Substitutions in a nanobody designed against a clostridial DUF4325 protein

The target is a DUF4325 domain-containing protein from Clostridia, possibly just one domain of it: MIILKNFGSHLTSRTLGKKVRLLILEKLNLSSPNSVILDFANVEMASHSFCDEAFGKLLKEVGLERFKRSIKFWNCSEEIESTIRFVLKERLMEEKELCATC

The starting nanobody, numbered sequentially along its chain, is: QVQLQESGGGLVQAGGSLRLSCAASGRTSSINLVGWFRQAPGKEREFVATVIFLFDATVYADFVKGRFTLSRDNAKNMVYLQMNSLKPEDTAVYYCGAGSSFSVHRNPEYYNYWGQGTQVTVSS

Predicted structure:
Amino acid sequence: MIILKNFGSHLTSRTLGKKVRLLILEKLNLSSPNSVILDFANVEMASHSFCDEAFGKLLKEVGLERFKRSIKFWNCSEEIESTIRFVLKERLMEEKELCATC
Amino acid sequence: QVQLQESGGGLVQAGGSLRLSCAASGRTSSINLVGWFRQAPGKEREFVATVIFLFDATVYADFVKGRFTLSRDNAKNMVYLQMNSLKPEDTAVYYCGAGSSFSVHRNPEYYNYWGQGTQVTVSS
Repeated sequence: MIILKNFGSHLTSRTLGKKVRLLILEKLNLSSPNSVILDFANVEMASHSFCDEAFGKLLKEVGLERFKRSIKFWNCSEEIESTIRFVLKERLMEEKELCATC
Repeated sequence: QVQLQESGGGLVQAGGSLRLSCAASGRTSSINLVGWFRQAPGKEREFVATVIFLFDATVYADFVKGRFTLSRDNAKNMVYLQMNSLKPEDTAVYYCGAGSSFSVHRNPEYYNYWGQGTQVTVSS
């Protein structure tokens, strides 16, 4: 479990997003089957740049099926969830556009 | 525009089992969070279990301790709560709630649609 409030109530930097992504990857690589719980309790804000660096780039690295199986979101506010949906959708659209020539 | 209907409640002796069903109808394509709550007389609705369809996450309240199992049949738009080893303290009205969130929420305010409830009574 990763308690995101330990990084602050406002998650706004790409540096922090990268730190969270690397921590997720570390936990996913320790043993199988793994899932990582991301607890957003008491997190008031997560920026587009943080969410893209933490989750958008994670999706690109592990792929959609592993992402869905391995990542468990807890206690996201409606606004944080909307931001996460946006960054994940953008990364999926990039992948579909590249594959459209296949 | 989503309708939820619970069924499967009743009277059972302590140690017995019941299977609750939640049938969803209407505009169900936006539903991602489905959970079970319970309410005893004079108490607040209490979280029992929830499932997130998108991330295949299932979470139980601590008091469940492996006695209840949440499952689903997507083809029938059904969610089930198998309740085993029932205790008198499990006596309550059980409600099915649904919402669109992809994250786990134990707070009822994140569930936008509710059934009318089904009574579970466990006698000693």

All structures and binding effects here are model predictions, and experiments might show something different.

The first mutant combines Leu54Glu and Val104Ile, and the prediction is a loss in affinity. In the binder's CDR2, Leu54 only grazes target Lys68, while Glu54 forms a salt bridge with target Arg85. In CDR3, Ile104 does what valine does, lying against target Trp74 and making backbone-to-backbone hydrogen bonds with Phe73 and Asn75. These contacts don't explain the loss, and the parent sequence stays as it is.

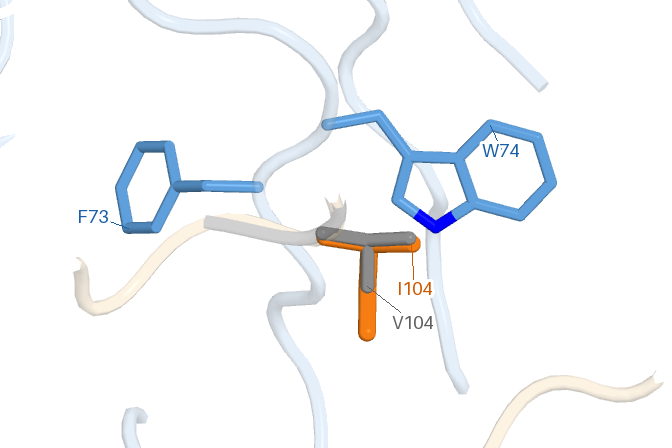
Val104Ile beside target Phe73 and Trp74, with the old side chain in gray, the new one in orange and target residues in blue. These views use one predicted model apiece and draw its polar contacts as dashes; some don't hold up in repeat predictions, and the text doesn't count them.

After Ser103Pro, the modelled interface is much less stable. The binder's Ser103, in CDR3, nestles against target Phe73, Trp74 and Cys76 and hydrogen bonds to the Cys76 backbone. The mutant cannot be placed reliably on the target. Proline has neither a hydroxyl nor a backbone NH, and its ring may also distort the loop.

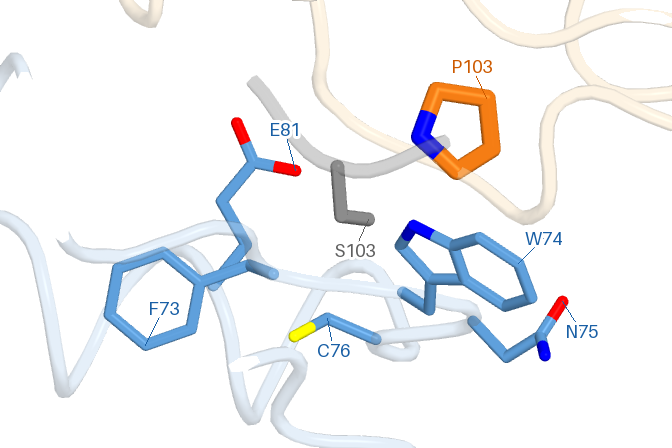
Ser103Pro laid onto the parent's pose, with target Phe73, Trp74, Asn75, Cys76 and Glu81.

With Leu54Trp, Ala57Asp and Phe102Glu together, the binder's hold is expected to loosen sharply, and no dependable pose emerges. In the parent, binder Leu54 is peripheral, Ala57 rests on target Lys72, and CDR3's Phe102 lies against target Phe73, Glu81, Ile84 and Arg85. Putting a negative charge beside hydrophobic side chains and another glutamate looks costly, though the other substitutions may contribute.

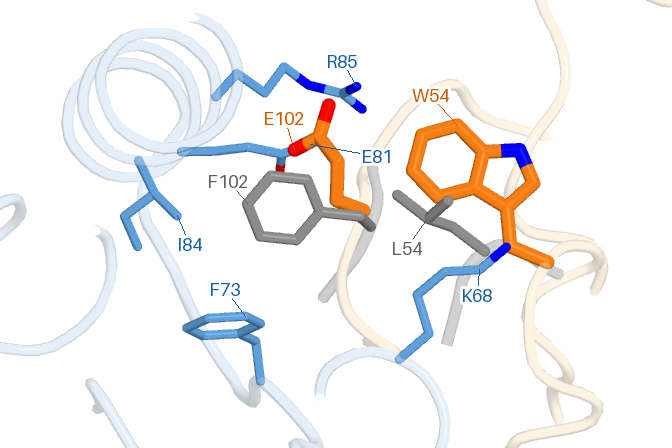
Phe102Glu and Leu54Trp laid onto the parent's pose, with target Lys68, Phe73, Glu81, Ile84 and Arg85.

Phe102Ala on its own brings a large predicted loss in affinity and leaves the binder's position uncertain. Alanine could still supply the backbone hydrogen bond to target Glu81, but it cannot fill the space between the target's Phe73 strand and the helix carrying Ile84 and Arg85. The ring therefore appears to be an anchor.

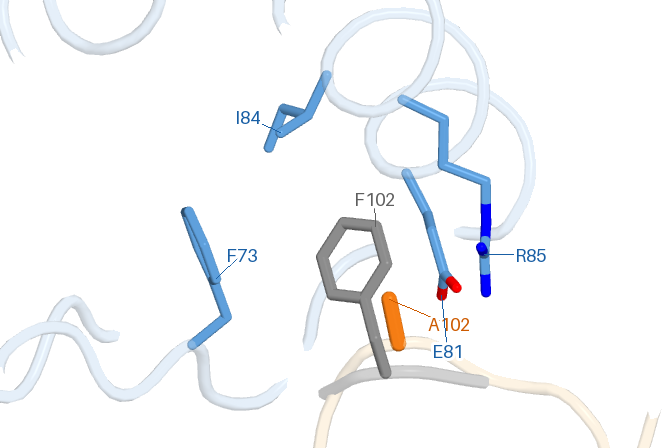
Phe102Ala laid onto the parent's pose, with target Phe73, Glu81, Ile84 and Arg85.

The interface after Phe102Trp and Val104Phe is computed to be far less stable, with no well-defined complex. Both substitutions enlarge CDR3 side chains that already meet the target, one at the anchor and one against target Trp74. Crowding is a plausible cause, although we can't tell at which position.

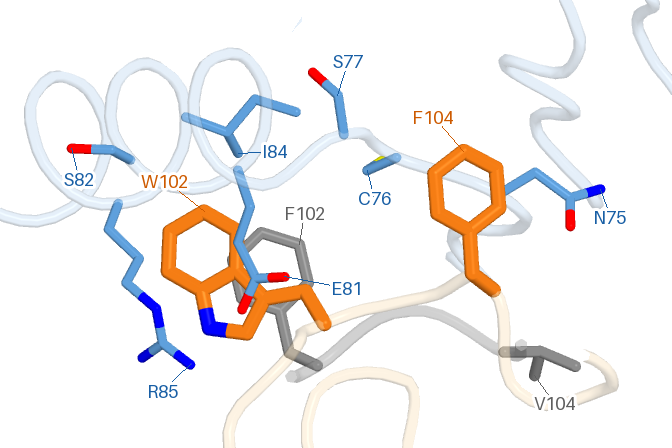
Phe102Trp and Val104Phe laid onto the parent's pose, with target Asn75, Cys76, Ser77, Glu81, Ser82, Ile84 and Arg85.

When Leu33Arg and Arg106Lys are present, the predicted hold weakens greatly and the pose becomes unreliable. The binder's Leu33, in CDR1, makes no consistent contact with the target, and Arg106, in CDR3, only brushes target Trp74. Direct contacts say little here. One or both residues may help support the binding loops.

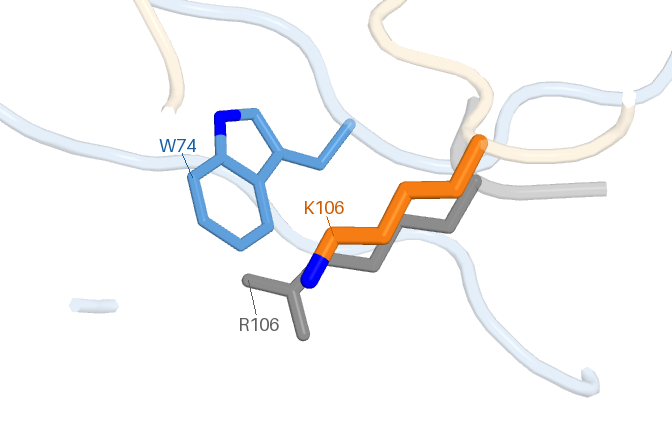
Arg106Lys with target Trp74.

The pair Phe102Trp and Ser103Trp gives a steep drop in predicted affinity, again without a trustworthy pose. In the parent, these binder neighbors both touch target Phe73, a large ring next to a small polar side chain. Two tryptophans probably overfill that space, and the serine hydroxyl near target Cys76 is gone too.

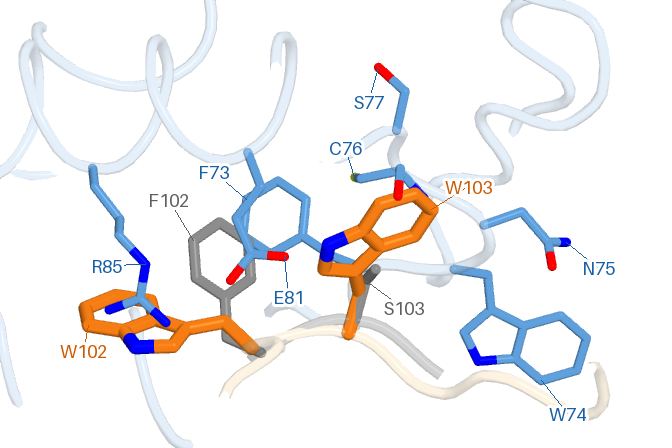
Phe102Trp and Ser103Trp laid onto the parent's pose, with target Phe73, Trp74, Asn75, Cys76, Ser77, Glu81 and Arg85.

Phe55Trp leaves the modelled interface far less stable. The binder's Phe55, in CDR2, sits against target Phe67, Lys68 and Phe73, with a backbone hydrogen bond to Lys72. Tryptophan is also aromatic, yet the mutant finds no convincing placement. This suggests a site that fits a phenyl ring closely and cannot take the wider indole.

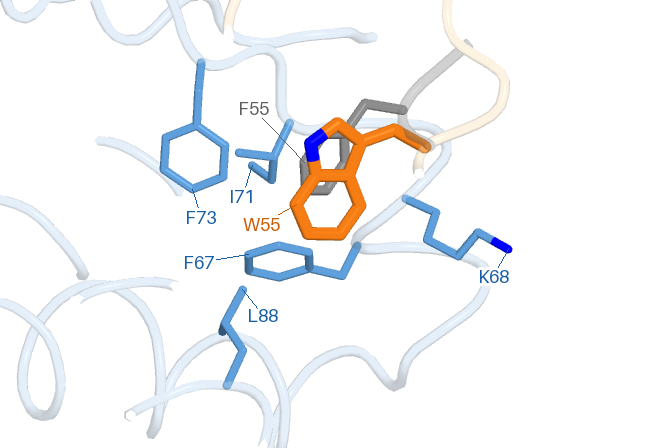
Phe55Trp with target Phe67, Lys68, Ile71, Phe73 and Leu88.

Given Leu54Phe and Ser101Leu, the binder is expected to lose much of its grip, and its pose is unresolved. Binder Leu54 has little contact to lose, but Ser101, in CDR3, hydrogen bonds to target Glu81. Leucine would put a greasy side chain by that carboxylate, a likely penalty, though the added bulk at 54 may matter as well.

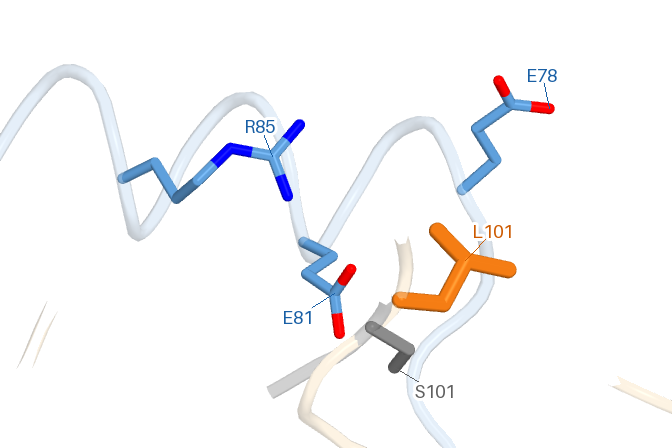
Ser101Leu with target Glu78, Glu81 and Arg85.

Combining Asn32His, Ser101Pro and His105Asp produces a large computed loss in affinity and no credible pose. The binder's Asn32, in CDR1, has no lasting target contact. Proline at 101 lacks the hydrogen-bond donors that suit target Glu81. His105, in CDR3, lies along target Asn75 and Cys76 and hydrogen bonds to the Cys76 backbone, a role the shorter, negative aspartate may fill poorly. The effects cannot be separated.

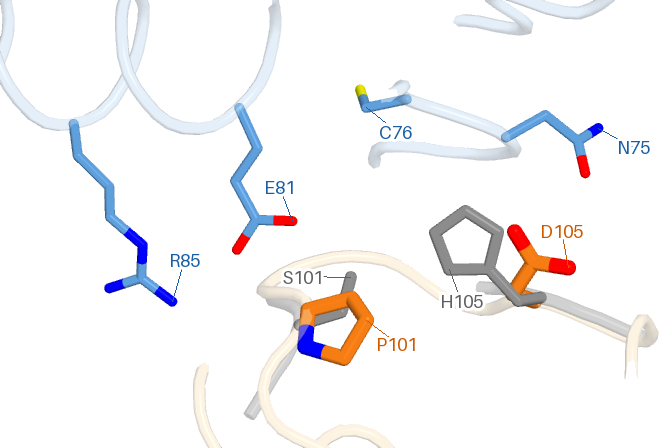
His105Asp and Ser101Pro laid onto the parent's pose, with target Asn75, Cys76, Glu81 and Arg85.

With Val104Leu alone, the predicted interface is much less stable and the pose is in doubt. The binder's Val104 pairs with the target backbone at Phe73 and Asn75, much like an added strand. Valine and isoleucine branch at the beta carbon, which favors that extended shape. Leucine and phenylalanine do not, which may be why the pose survives only with the first two.

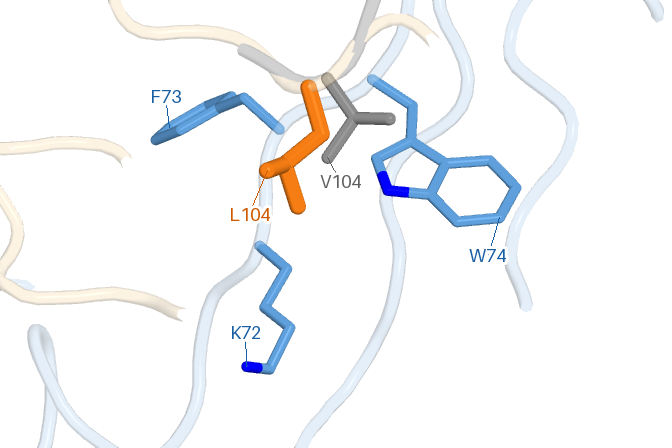
Val104Leu with target Lys72, Phe73 and Trp74.

Once Leu54His, Ser100Asn and Val104Ile are in place, the modelled hold loosens. Binder His54 skims target Lys68, Thr101 and Cys102, and CDR3's Asn100 retains serine's backbone hydrogen bond to target Arg85. Ile104 again preserves valine's contacts, so no missing interaction accounts for the result. Both mutants with Ile104 fall short, but neither tests it alone.

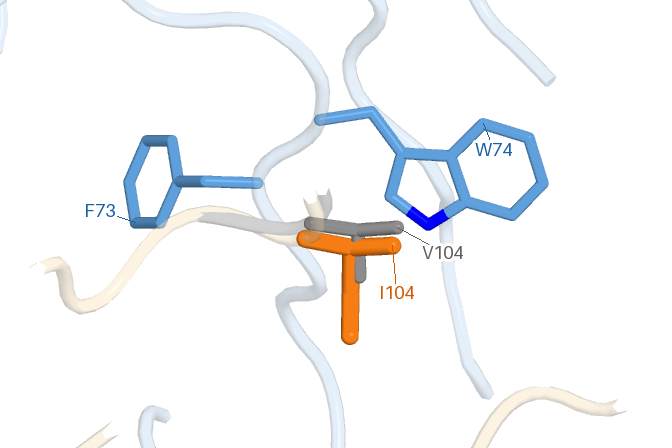
Val104Ile with target Phe73 and Trp74.

For Phe102Leu, the prediction is a large loss in affinity, with no settled pose. Leucine keeps this binder position hydrophobic, but it is shorter than phenylalanine and forked rather than flat. The space by target Phe73, Ile84 and Arg85 seems to demand the right reach and shape as well.

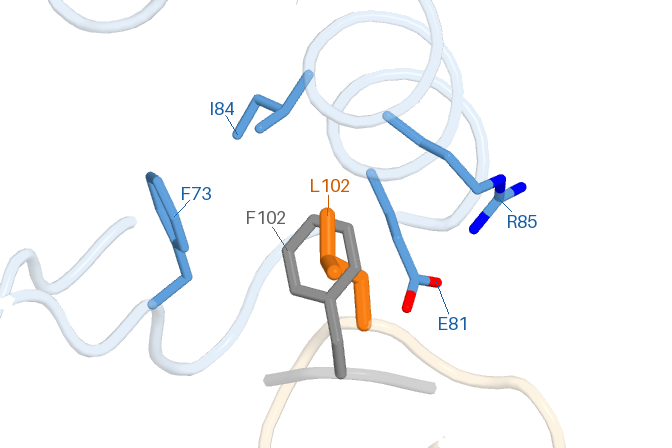
Phe102Leu with target Phe73, Glu81, Ile84 and Arg85.

After Asp56Ile and Asn112Lys, the interface is predicted to be more stable. The binder's Asp56, in CDR2, makes only glancing contact with target Lys72, whereas Ile56 forms a backbone hydrogen bond to it. Position 112, in CDR3, has no regular target contact before or after. A backbone bond needs no particular side chain, so isoleucine cannot simply take the credit. This mutant becomes the parent sequence.

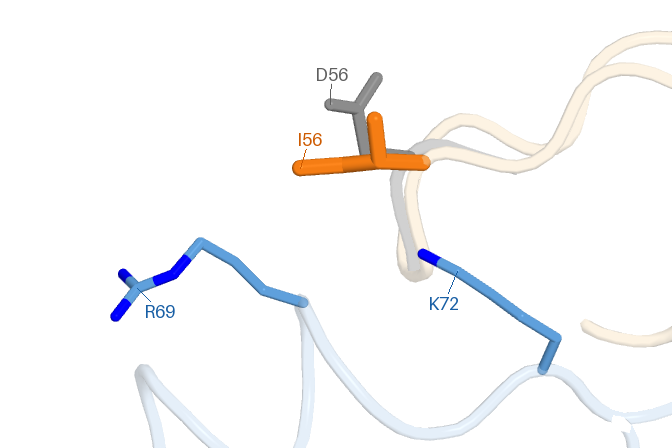
Asp56Ile with target Arg69 and Lys72.

Adding Ile52Val, Leu54Ser and Asn107Ser is expected to tighten the binder's hold. Binder positions 52, in CDR2, and 107, in CDR3, have no sustained target contact with either residue, and Ser54 grazes target Lys68 just as leucine does. The contacts offer no explanation, though smaller side chains might let the loops settle more easily. All three pass into the parent sequence.

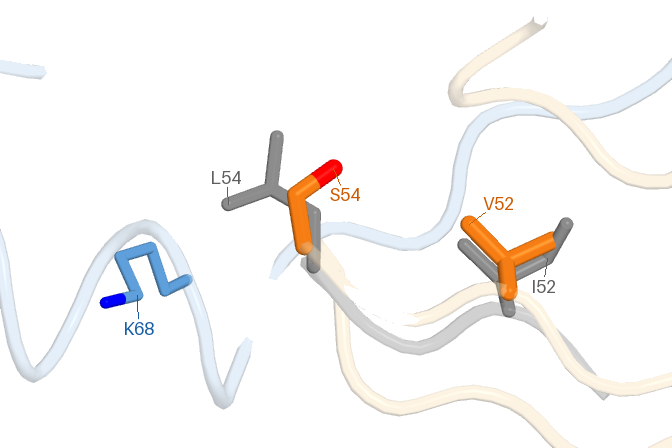
Leu54Ser and Ile52Val with target Lys68.

On this parent, Ser54Glu and His105Met cause a large predicted loss in affinity and leave no reliable pose. Binder Ser54 is only loosely near target Lys68, while His105 hydrogen bonds to the target's Cys76 backbone, which methionine's side chain is poorly equipped to do. Glu54 allows a pose in the first mutant, so suspicion leans toward Met105, though the surrounding sequence differs.

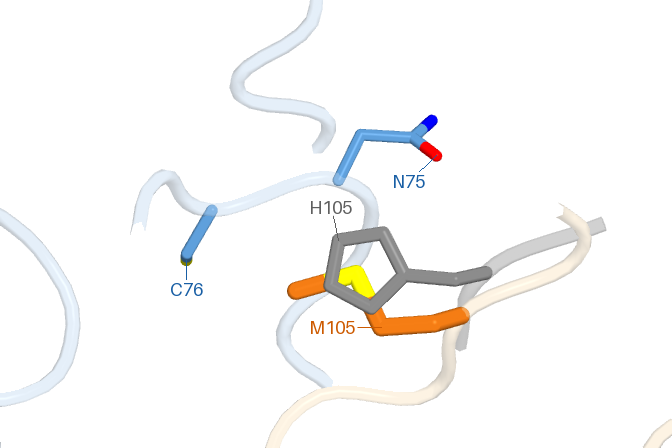
His105Met with target Asn75 and Cys76.

After Ile56Asp, which restores the starting residue, the computed interface is more stable. Binder Asp56 keeps the backbone hydrogen bond to target Lys72, and neighboring Ala57 regains its contact with that lysine. A negative side chain plausibly suits this positively charged spot. The result also hints that the earlier gain came from Asn112Lys, although that substitution is never tested alone. Asp56 is carried forward.

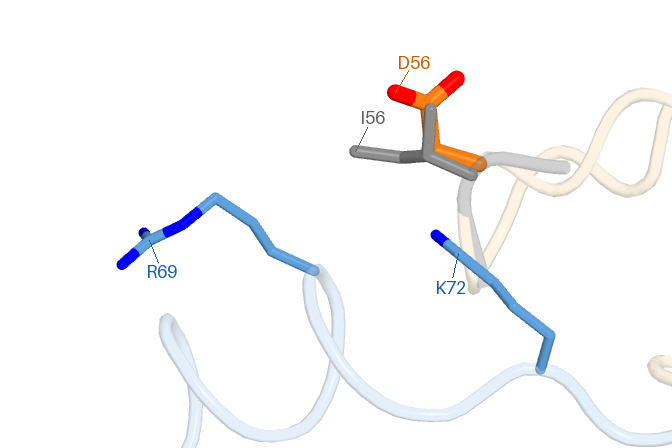
Ile56Asp with target Arg69 and Lys72.

With Phe102Met, the binder's hold is predicted to loosen. Met102 still touches target Phe73, Glu81, Ile84 and Arg85 and keeps the backbone hydrogen bond to Glu81. Its long, flexible chain may adapt to the site better than the other replacements, though those are tested on an earlier parent. It probably fills the space less snugly than a ring, and Phe102 stays.

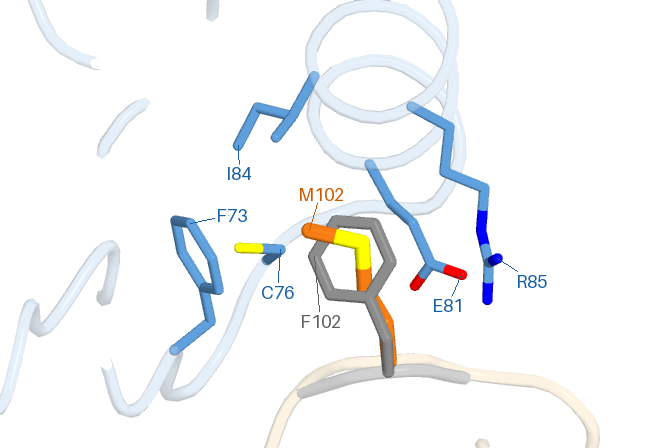
Phe102Met with target Phe73, Cys76, Glu81, Ile84 and Arg85.

The best design overall carries Ile52Val, Leu54Ser, Asn107Ser and Asn112Lys. Its modelled interface is well defined, and it is predicted to bind far better than the starting nanobody.

Its sequence is: QVQLQESGGGLVQAGGSLRLSCAASGRTSSINLVGWFRQAPGKEREFVATVVFSFDATVYADFVKGRFTLSRDNAKNMVYLQMNSLKPEDTAVYYCGAGSSFSVHRSPEYYKYWGQGTQVTVSS

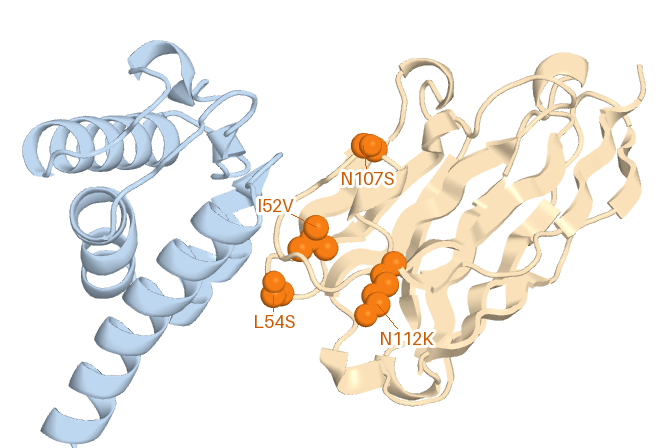
The final complex, with the target in pale blue, the binder in pale orange and the side chains that differ from the start as orange spheres.

Against this target, the predictions favor two phenylalanines flanking target Phe73: binder Phe55 toward Phe67 and Lys68, and binder Phe102 toward Ile84 and Arg85. They also favor a beta-branched residue at binder position 104, preferably valine, for backbone pairing with target Phe73 and Asn75.

Polar contacts surround this core. The favored binder keeps small serines at 100, 101 and 103, bonding to target Arg85, Glu81 and Cys76 respectively, and histidine at 105 for the Cys76 backbone. In CDR2, Asp56 and Ala57 meet target Lys72, and Val59 rests on target Trp74.

The predictions argue against tryptophan at either anchor, a smaller or charged residue at 102, proline at 103 and leucine at 104. The substitutions that last all lie at or beyond the edge of the interface, although changes there can be costly too. The favored approach is to preserve the central contacts and make modest adjustments to the loops around them.